Reshaping a nanobody against a nucleotidyltransferase domain

The starting design is a nanobody that rests its three CDR loops and part of its framework against helices of the target, a polymerase beta nucleotidyltransferase domain-containing protein from Betaproteobacteria. Every structure and outcome here is computed, not measured.

Target: MLAYSRIISLPLLPKYFAKLFMPASRPIDFSAVVTALKDMVPSLTAVYAFGSQVSGDAGPESDLDVALMADETLGAEVLWDLASRLAGIVGCPVDLLNLRSASTVMQYRIVTTGQRLWARDEQAALYEAFILSQKTALDEARAGLLQDIQRTGTVYG

Starting design: QVQLQESGGGLVQAGGSLRLSCTTSGFTLGILNLSWFRQAPGEEREFVGAINRRSGAPYYADSVKGRFTISRDNAKNTFYLQMNSLKTEDTAVYYCAALQRSPRTPQFLGYWGQGTQVTVSS

The two are predicted to dock like this:
């Protein structure tokens, strides 16, 4: 019986190799994402895509990362429902977040490496400028702490 | 209500310098998140730089980094853009912009100045 358990691994090799040669994931229809979000969120002010689907590093298992802004706060349950509906439209799992609620580091990553898919007005550009200046302030504070560690070997905290 | 007014634009030769000023009424600059944008003819507005409200830490677009400096003088209630080593591609209308968190809601209020023309000749 143990000899059959070791042999079982052989049938997996052809299947594994076929998976390795699968074509790249299909292009995401960002226009459909924007249209759906505008229909579902009347207070929507901006939509961003980010992560591997924007950088070109997406594989067949890649999620779609989406950030939004709106004039009102959307609760976690609403965001989960929206993400589920978007996943049905784009054919892959969707991570949906509120840009204003994200950490400064995440906000910076989204606005500098992502793609603004849609904005209602120029408010989005002003908020992006605010994010950039917030990241600079964070980086300057961390640099000061690192210099103190190098000189004293003390971590403030 | 916030009103922003730019000044200091004009004609300058390539390699020259110019300082833009932005003043406000209705609020002190220290409570506003301030930035500079520019718009060349036929183009969208382009981010130039921003300053952190509390620390005064600046952020610059790559196209102007090392040549432009953002600062503010809270005593004069004035926000500045110092432009050095100017190039013809810096020709644009320059806008001061402010973002304020509403005191009563989680929303933000955005404000733009009317703009000031900067023209860099070769």
């Amino acid at each position: 019986m143990l000899a059959y358990s070791r042999i079982i691994s052989l049938p997996l090799l052809p299947k594994y190799f076929a998976k390795l040669f699968m074509p790249a994931s299909r292009p995401i229809d960002f226009s459909a994402v924007v249209t759906a979000l505008k229909d579902m969120v009347p207070s929507l002010t901006a939509v961003y895509a980010f992560g591997s689907q924007v950088s070109g590093d997406a594989g067949p298992e890649s999620d779609l990362d989406v950030a939004l802004m709106a004039d009102e706060t959307l609760g976690a349950e609403v965001l989960w429902d929206l993400a589920s509906r978007l996943a049905g439209i784009v054919g892959c799992p969707v991570d949906l977040l509120n840009l204003r609620s994200a950490s400064t580091v995440m906000q910076y990553r989204i606005v500098t490496t992502g793609q603004r898919l849609w904005a209602r007005d120029e408010q989005a550009a002003l908020y992006e400028a605010f994010i950039l200046s917030q990241k600079t302030a964070l980086d300057e504070a961390r640099a000061g702490l690192l210099q103190d560690i190098q000189r004293t070997g003390t971590v403030y905290g | 209500q916030v009103q922003l007014q730019e000044s200091g634009g004009g004609l300058v030769q390539a390699g020259g310098s110019l300082r833009l000023s932005c003043t406000t009424s209705g609020f002190t600059l220290g409570i506003l998140n301030l930035s500079w944008f520019r718009q060349a003819p036929g183009e969208e507005r382009e981010f130039v730089g921003a300053i952190n409200r509390r620390s005064g830490a600046p952020y610059y677009a790559d196209s102007v980094k090392g040549r432009f400096t953002i600062s503010r003088d809270n005593a004069k209630n004035t926000f500045y853009l110092q432009m050095n080593s100017l190039k013809t591609e810096d020709t644009a209308v320059y806008y001061c912009a402010a973002l304020q968190r509403s005191p009563r809601t989680p929303q933000f209020l955005g404000y733009w100045g009317q703009g000031t023309q900067v023209t860099v000749s070769s």

Numbering runs sequentially along each chain, without an antibody scheme. The binder's Phe37, Phe47, Leu99, Phe108 and Trp112 cover a hydrophobic strip including target Leu126, Tyr127, Ala129 and Leu132. Each design makes two changes to the parent sequence, the best binder so far.

What happens with alanine in place of Ser35, which grazes target Leu126 and Ala129, and methionine in place of Tyr59, which hydrogen-bonds to target Tyr108 and lies against Leu132? Predicted affinity falls sharply, and no reliable binding position emerges. Losing tyrosine's ring and hydroxyl is a plausible cause.

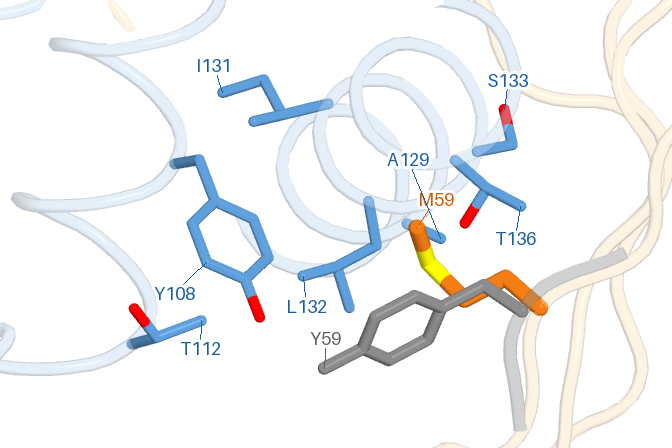
Methionine at 59, overlaid on the parent pose near target Tyr108 and Leu132, with the old side chain gray, the new orange and the target blue. Each close-up shows one of several predicted models, with close polar atoms joined by dashes; the text goes by what most predictions agree on, which may be fewer bonds.

How about tryptophan in place of both Leu99, which rests on target Leu126 and Tyr127, and Tyr111, which skims Leu126? This is expected to hurt, and the binder's placement becomes uncertain. The larger rings may fit poorly around target Leu126.

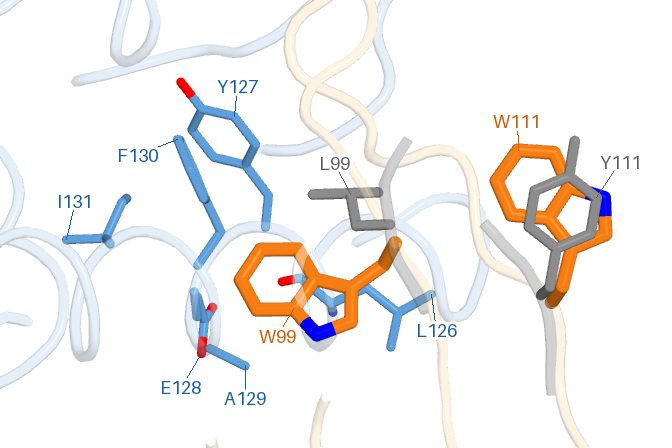
Tryptophans at 99 and 111, overlaid on the parent pose near target Leu126 and Tyr127.

What of arginine in place of Gly110 and glycine in place of Tyr111, both just reaching target Leu126? Predicted affinity falls steeply, with no dependable model of the complex. Moving the glycine could alter how CDR3 bends.

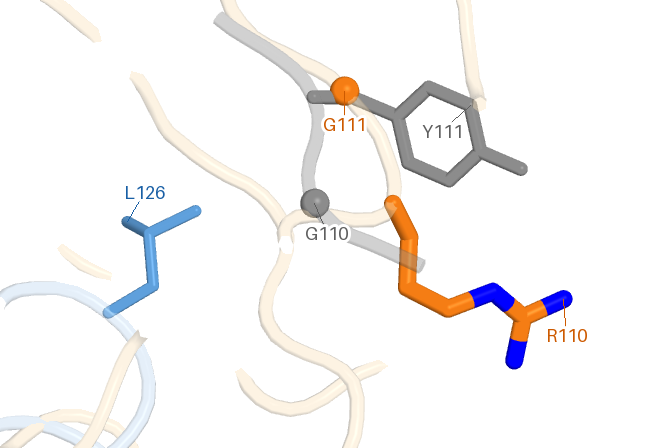
Arginine at 110 and glycine at 111, overlaid on the parent pose near target Leu126.

What follows from glutamate in place of Tyr59, the partner of target Tyr108 and Leu132, and leucine in place of Phe108, which lies against target Arg100 and Tyr127? The pair is expected to hurt badly, and the binder finds no clear seat. A carboxylate probably substitutes poorly for a packed ring.

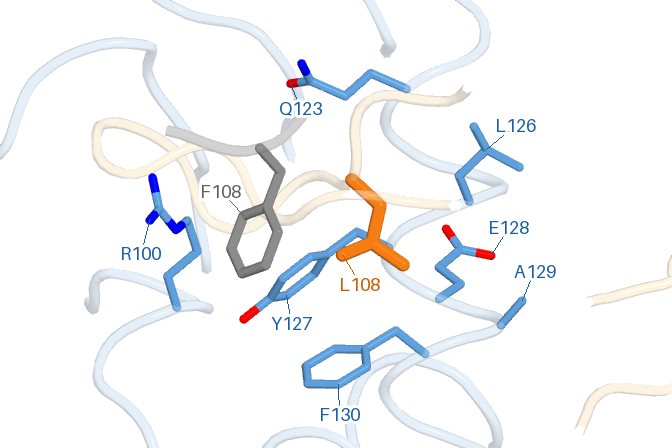
Leucine at 108, overlaid on the parent pose near target Arg100 and Tyr127.

And tyrosine in place of that same Phe108, with aspartate in place of Ser55, which brushes target Ala137? Predicted affinity falls a long way. Either new polar group might be costly to bury, but no trustworthy structure is available to tell.

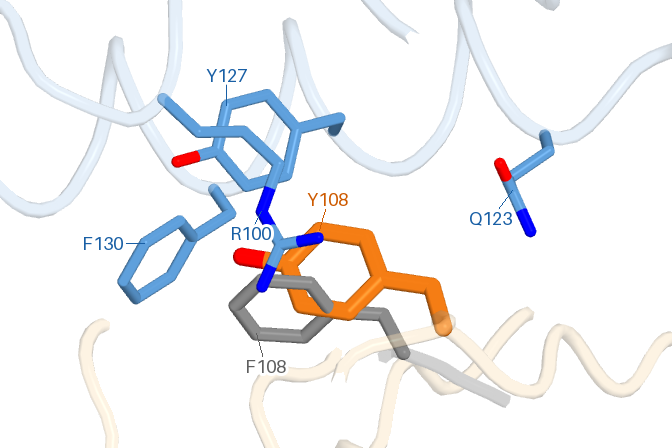
Tyrosine at 108, overlaid on the parent pose near target Arg100 and Tyr127.

What about valine in place of Asn33, which sits against target Phe130, and glutamine in place of Ile51, which grazes target Ser133? Predicted affinity rises sharply, and this becomes the parent sequence. Both positions keep their contacts. Binder Leu32 now meets target Phe130, binder Ala97 meets target Leu126, and binder Ala57 gains a backbone hydrogen bond to target Glu140, although binder Arg45 loses its salt bridge to target Glu122. Valine probably suits an aromatic neighbor better than a polar amide does, but the two changes are not separated.

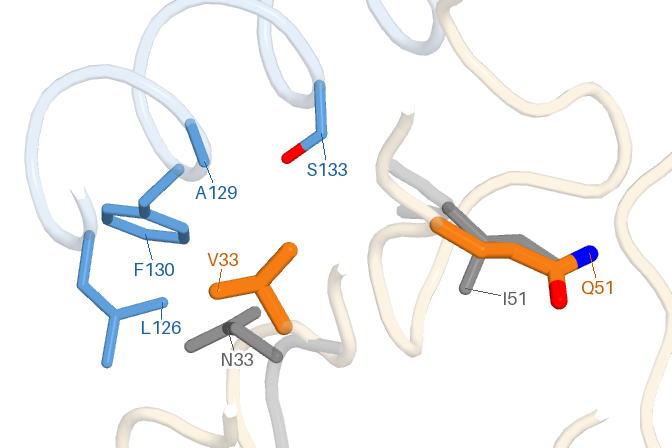
Valine at 33 and glutamine at 51, with target Phe130 and Ser133.

How does the design fare with tyrosine in place of Ser35, near target Leu126 and Ala129, and methionine in place of Ala97, also against Leu126? These are expected to hurt greatly, leaving the binding position unresolved. There may be room here only for small side chains.

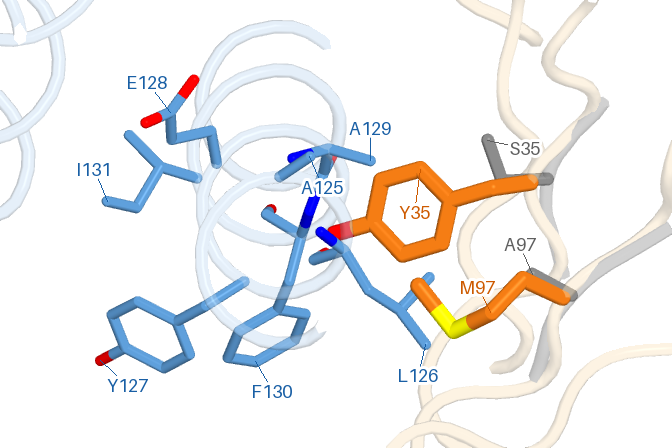
Tyrosine at 35 and methionine at 97, overlaid on the parent pose near target Leu126 and Ala129.

What comes of leucine in place of Ala57 and tyrosine in place of Gly110, which make backbone hydrogen bonds to target Glu140 and Gln123, respectively? Predicted affinity falls heavily, and no convincing complex forms. Added bulk may keep these backbones from approaching the target.

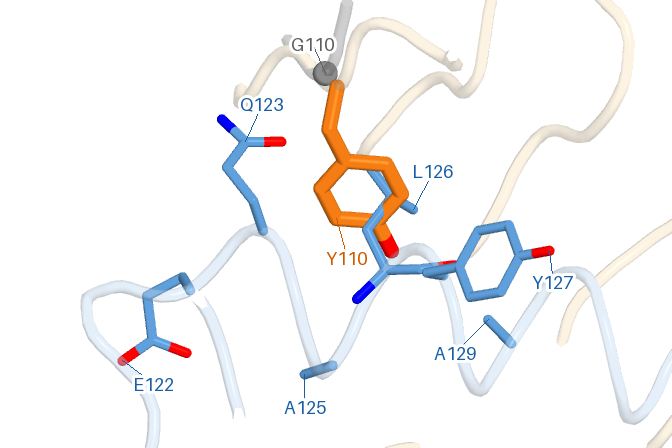
Tyrosine at 110, overlaid on the parent pose near target Gln123 and Leu126.

What if we put proline in place of Leu32, which leans on target Phe130, and glutamate in place of Gly56, whose backbone bonds to target Glu140? This is expected to hurt severely. Proline makes no lasting contact, and glutamate only skims target Glu140. Lost hydrophobic contact and repulsion between acids could both contribute.

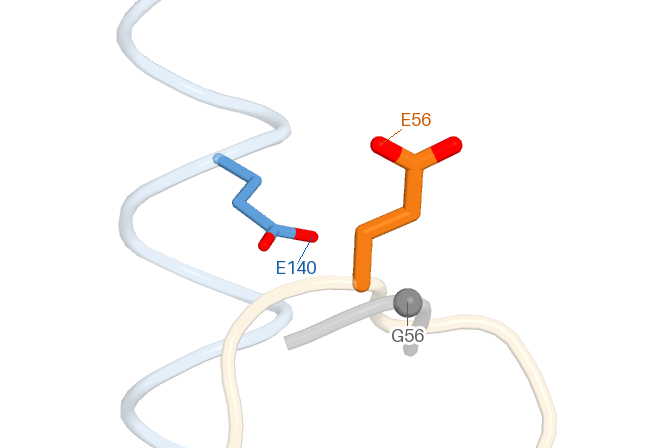
Glutamate at 56, with target Glu140.

How about lysine in place of Ala98, which brushes target Leu126, and aspartate in place of Gly110, backbone-bonded to target Gln123? Predicted affinity falls sharply, and the binder cannot be placed reliably. Charges are probably unwelcome so near the hydrophobic strip.

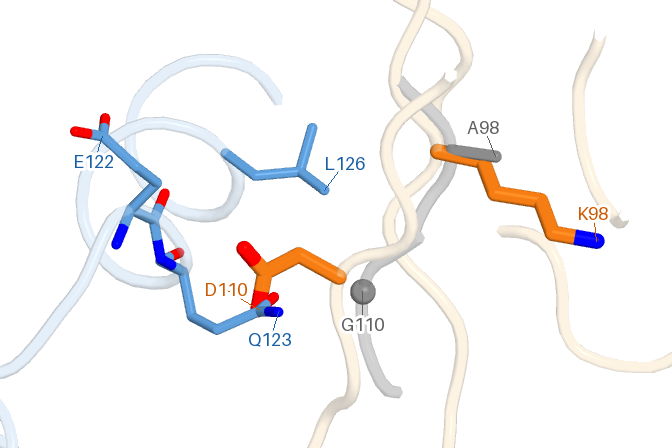
Lysine at 98 and aspartate at 110, overlaid on the parent pose near target Gln123 and Leu126.

What does leucine do in place of both Val33, against target Phe130, and Phe108, against target Arg100 and Tyr127? It is expected to hurt greatly. Leu33 reaches target Ala129 as well as Phe130, but Leu108 loses target Arg100, and binder Tyr59 parts from target Tyr108. A longer side chain at 33 may push the binder out of position.

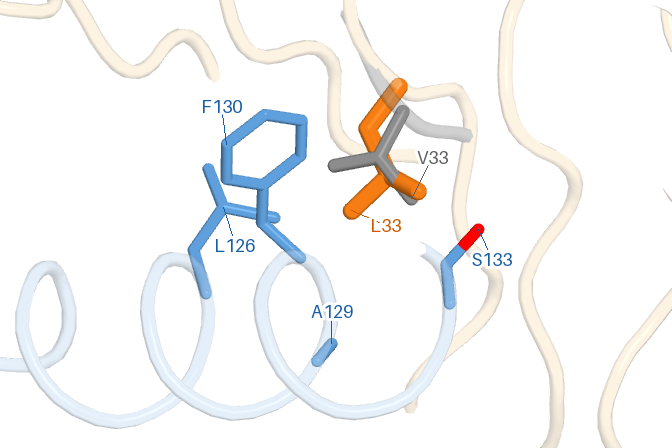
Leucine at 33, with target Ala129 and Phe130.

What of glycine in place of Pro106, whose backbone bonds to target Arg100, and lysine in place of Gln107, which rests on target Asp71? Predicted affinity rises, and both changes join the parent sequence. Gly106 has no persistent contact and Lys107 only grazes target Asp71, so the contacts do not explain the gain. Charge attraction or a more relaxed loop might.

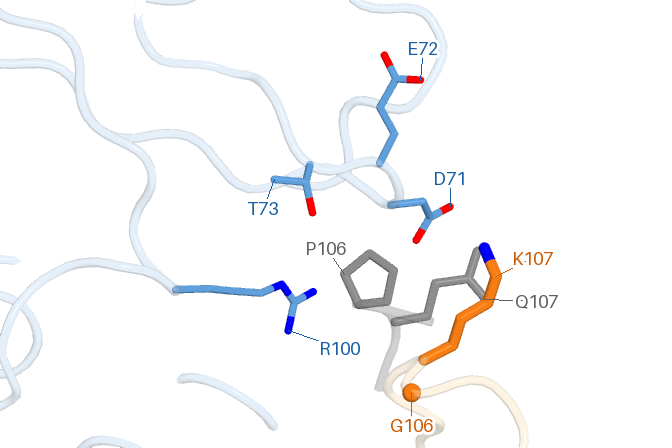
Glycine at 106 and lysine at 107, with target Asp71 and Arg100.

What happens with leucine in place of Phe108, still against target Arg100 and Tyr127, and lysine in place of Leu109, which skims target Gln123? Predicted affinity holds about level, and the parent sequence stays. Leu108 keeps both partners, and Lys109 remains peripheral. This hints that Leu33 caused the earlier fall, although the surrounding sequence differs.

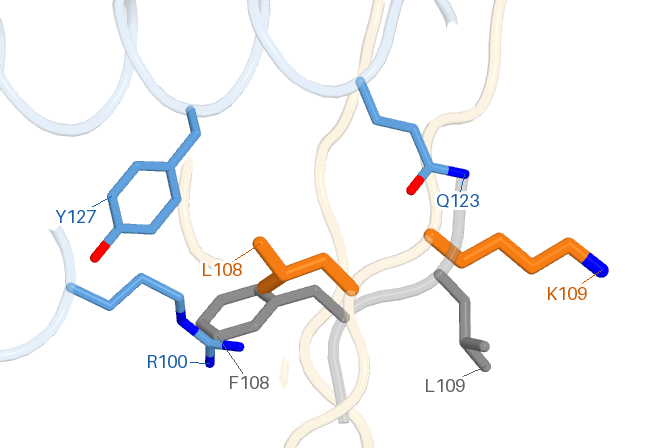
Leucine at 108 and lysine at 109, with target Arg100, Gln123 and Tyr127.

And tyrosine in place of Ala50, which sits on target Ala129, with glutamate in place of Gly110, now lightly touching target Gln123 and Leu126? The pair is expected to hurt badly, with no credible arrangement of the two chains. A ring may not fit where two alanines meet, and losing glycine may add strain.

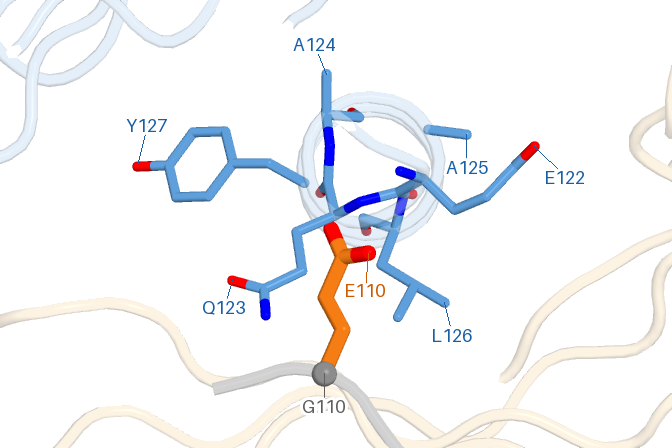
Glutamate at 110, overlaid on the parent pose near target Gln123 and Leu126.

What follows from valine in place of Gly56 and glutamine in place of Leu109, which brush target Glu140 and Gln123, respectively? Predicted affinity is essentially unchanged, and neither is kept. Val56 makes a backbone hydrogen bond to target Glu140, while binder Ala50 loses target Ala129, so small effects may cancel.

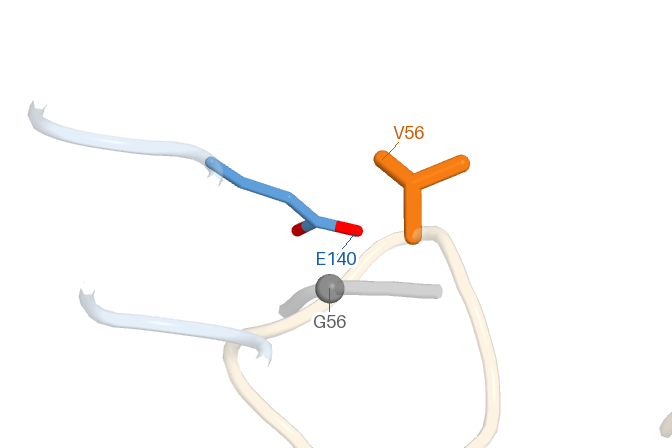
Valine at 56, with target Glu140.

How about serine in place of Thr105, which has no stable target contact, and isoleucine in place of Gly110, beside target Gln123 and Leu126? Predicted affinity falls steeply. Ile110 presses against target Glu122, Gln123 and Leu126, but the binder shifts, and its Phe37, Phe47 and Ala50 lose contacts. The new side chain seems to act as a wedge.

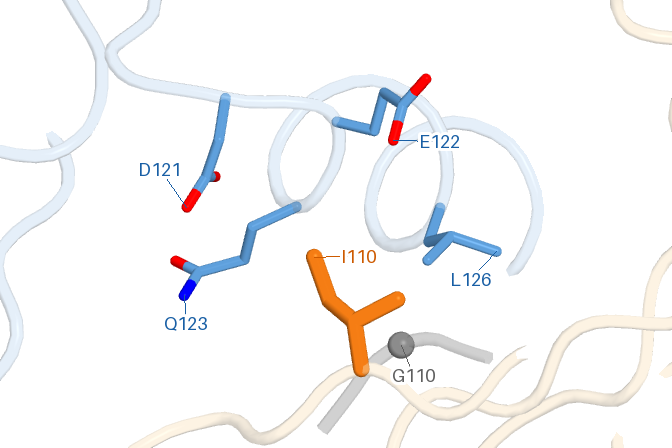
Isoleucine at 110, with target Glu122, Gln123 and Leu126.

What about isoleucine in place of Gln51, which grazes target Ser133, and lysine in place of Leu109, which grazes target Gln123? This is expected to help, and both are kept. The restored Ile51 still only skims the target, and Lys109 makes no regular contact. Nearby, binder Asn52 gains a hydrogen bond to target Gln134, binder Ala57 meets target Ala137, and the backbone of binder Pro58 bonds to target Thr136. Isoleucine may support CDR2 from within, though lysine could share the credit.

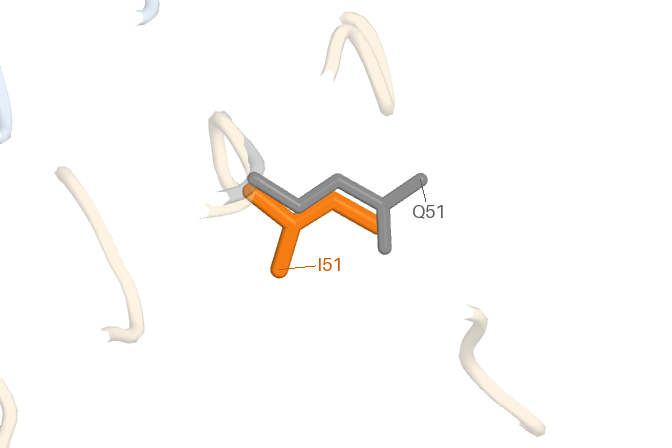
Isoleucine at 51, with no target residue close enough to draw.

That design is the best overall, with predicted affinity far above the start and a confidently modelled interface. It carries Val33, Gly106, Lys107 and Lys109.

Final design: QVQLQESGGGLVQAGGSLRLSCTTSGFTLGILVLSWFRQAPGEEREFVGAINRRSGAPYYADSVKGRFTISRDNAKNTFYLQMNSLKTEDTAVYYCAALQRSPRTGKFKGYWGQGTQVTVSS

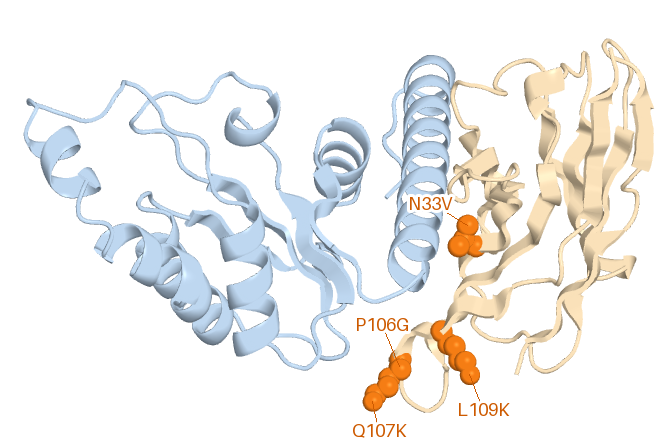
The final complex, with the target pale blue, the binder pale orange and side chains that differ from the start as orange spheres.

So what does this target want? The predictions favor hydrophobic cover from the binder: Leu32 and a compact Val33 on target Phe130, Leu99 and Phe108 on target Tyr127, and aromatic Phe37, Phe47 and Trp112 along target Leu126 to Leu132. Polar anchors complete the interface, with binder Tyr59 bonding to target Tyr108, binder Asn52 to target Ser133 and Gln134, and binder Arg45 and Trp112 to target Glu122.

They also favor small residues at binder positions 35, 50 and 97, and accept lysine at the peripheral 107 and 109. They disfavor replacing Tyr59, putting proline at 32, or adding bulk or charge near target Leu126. Above all, they favor keeping Gly110: every design that replaces it loses much predicted affinity, though always alongside a second change.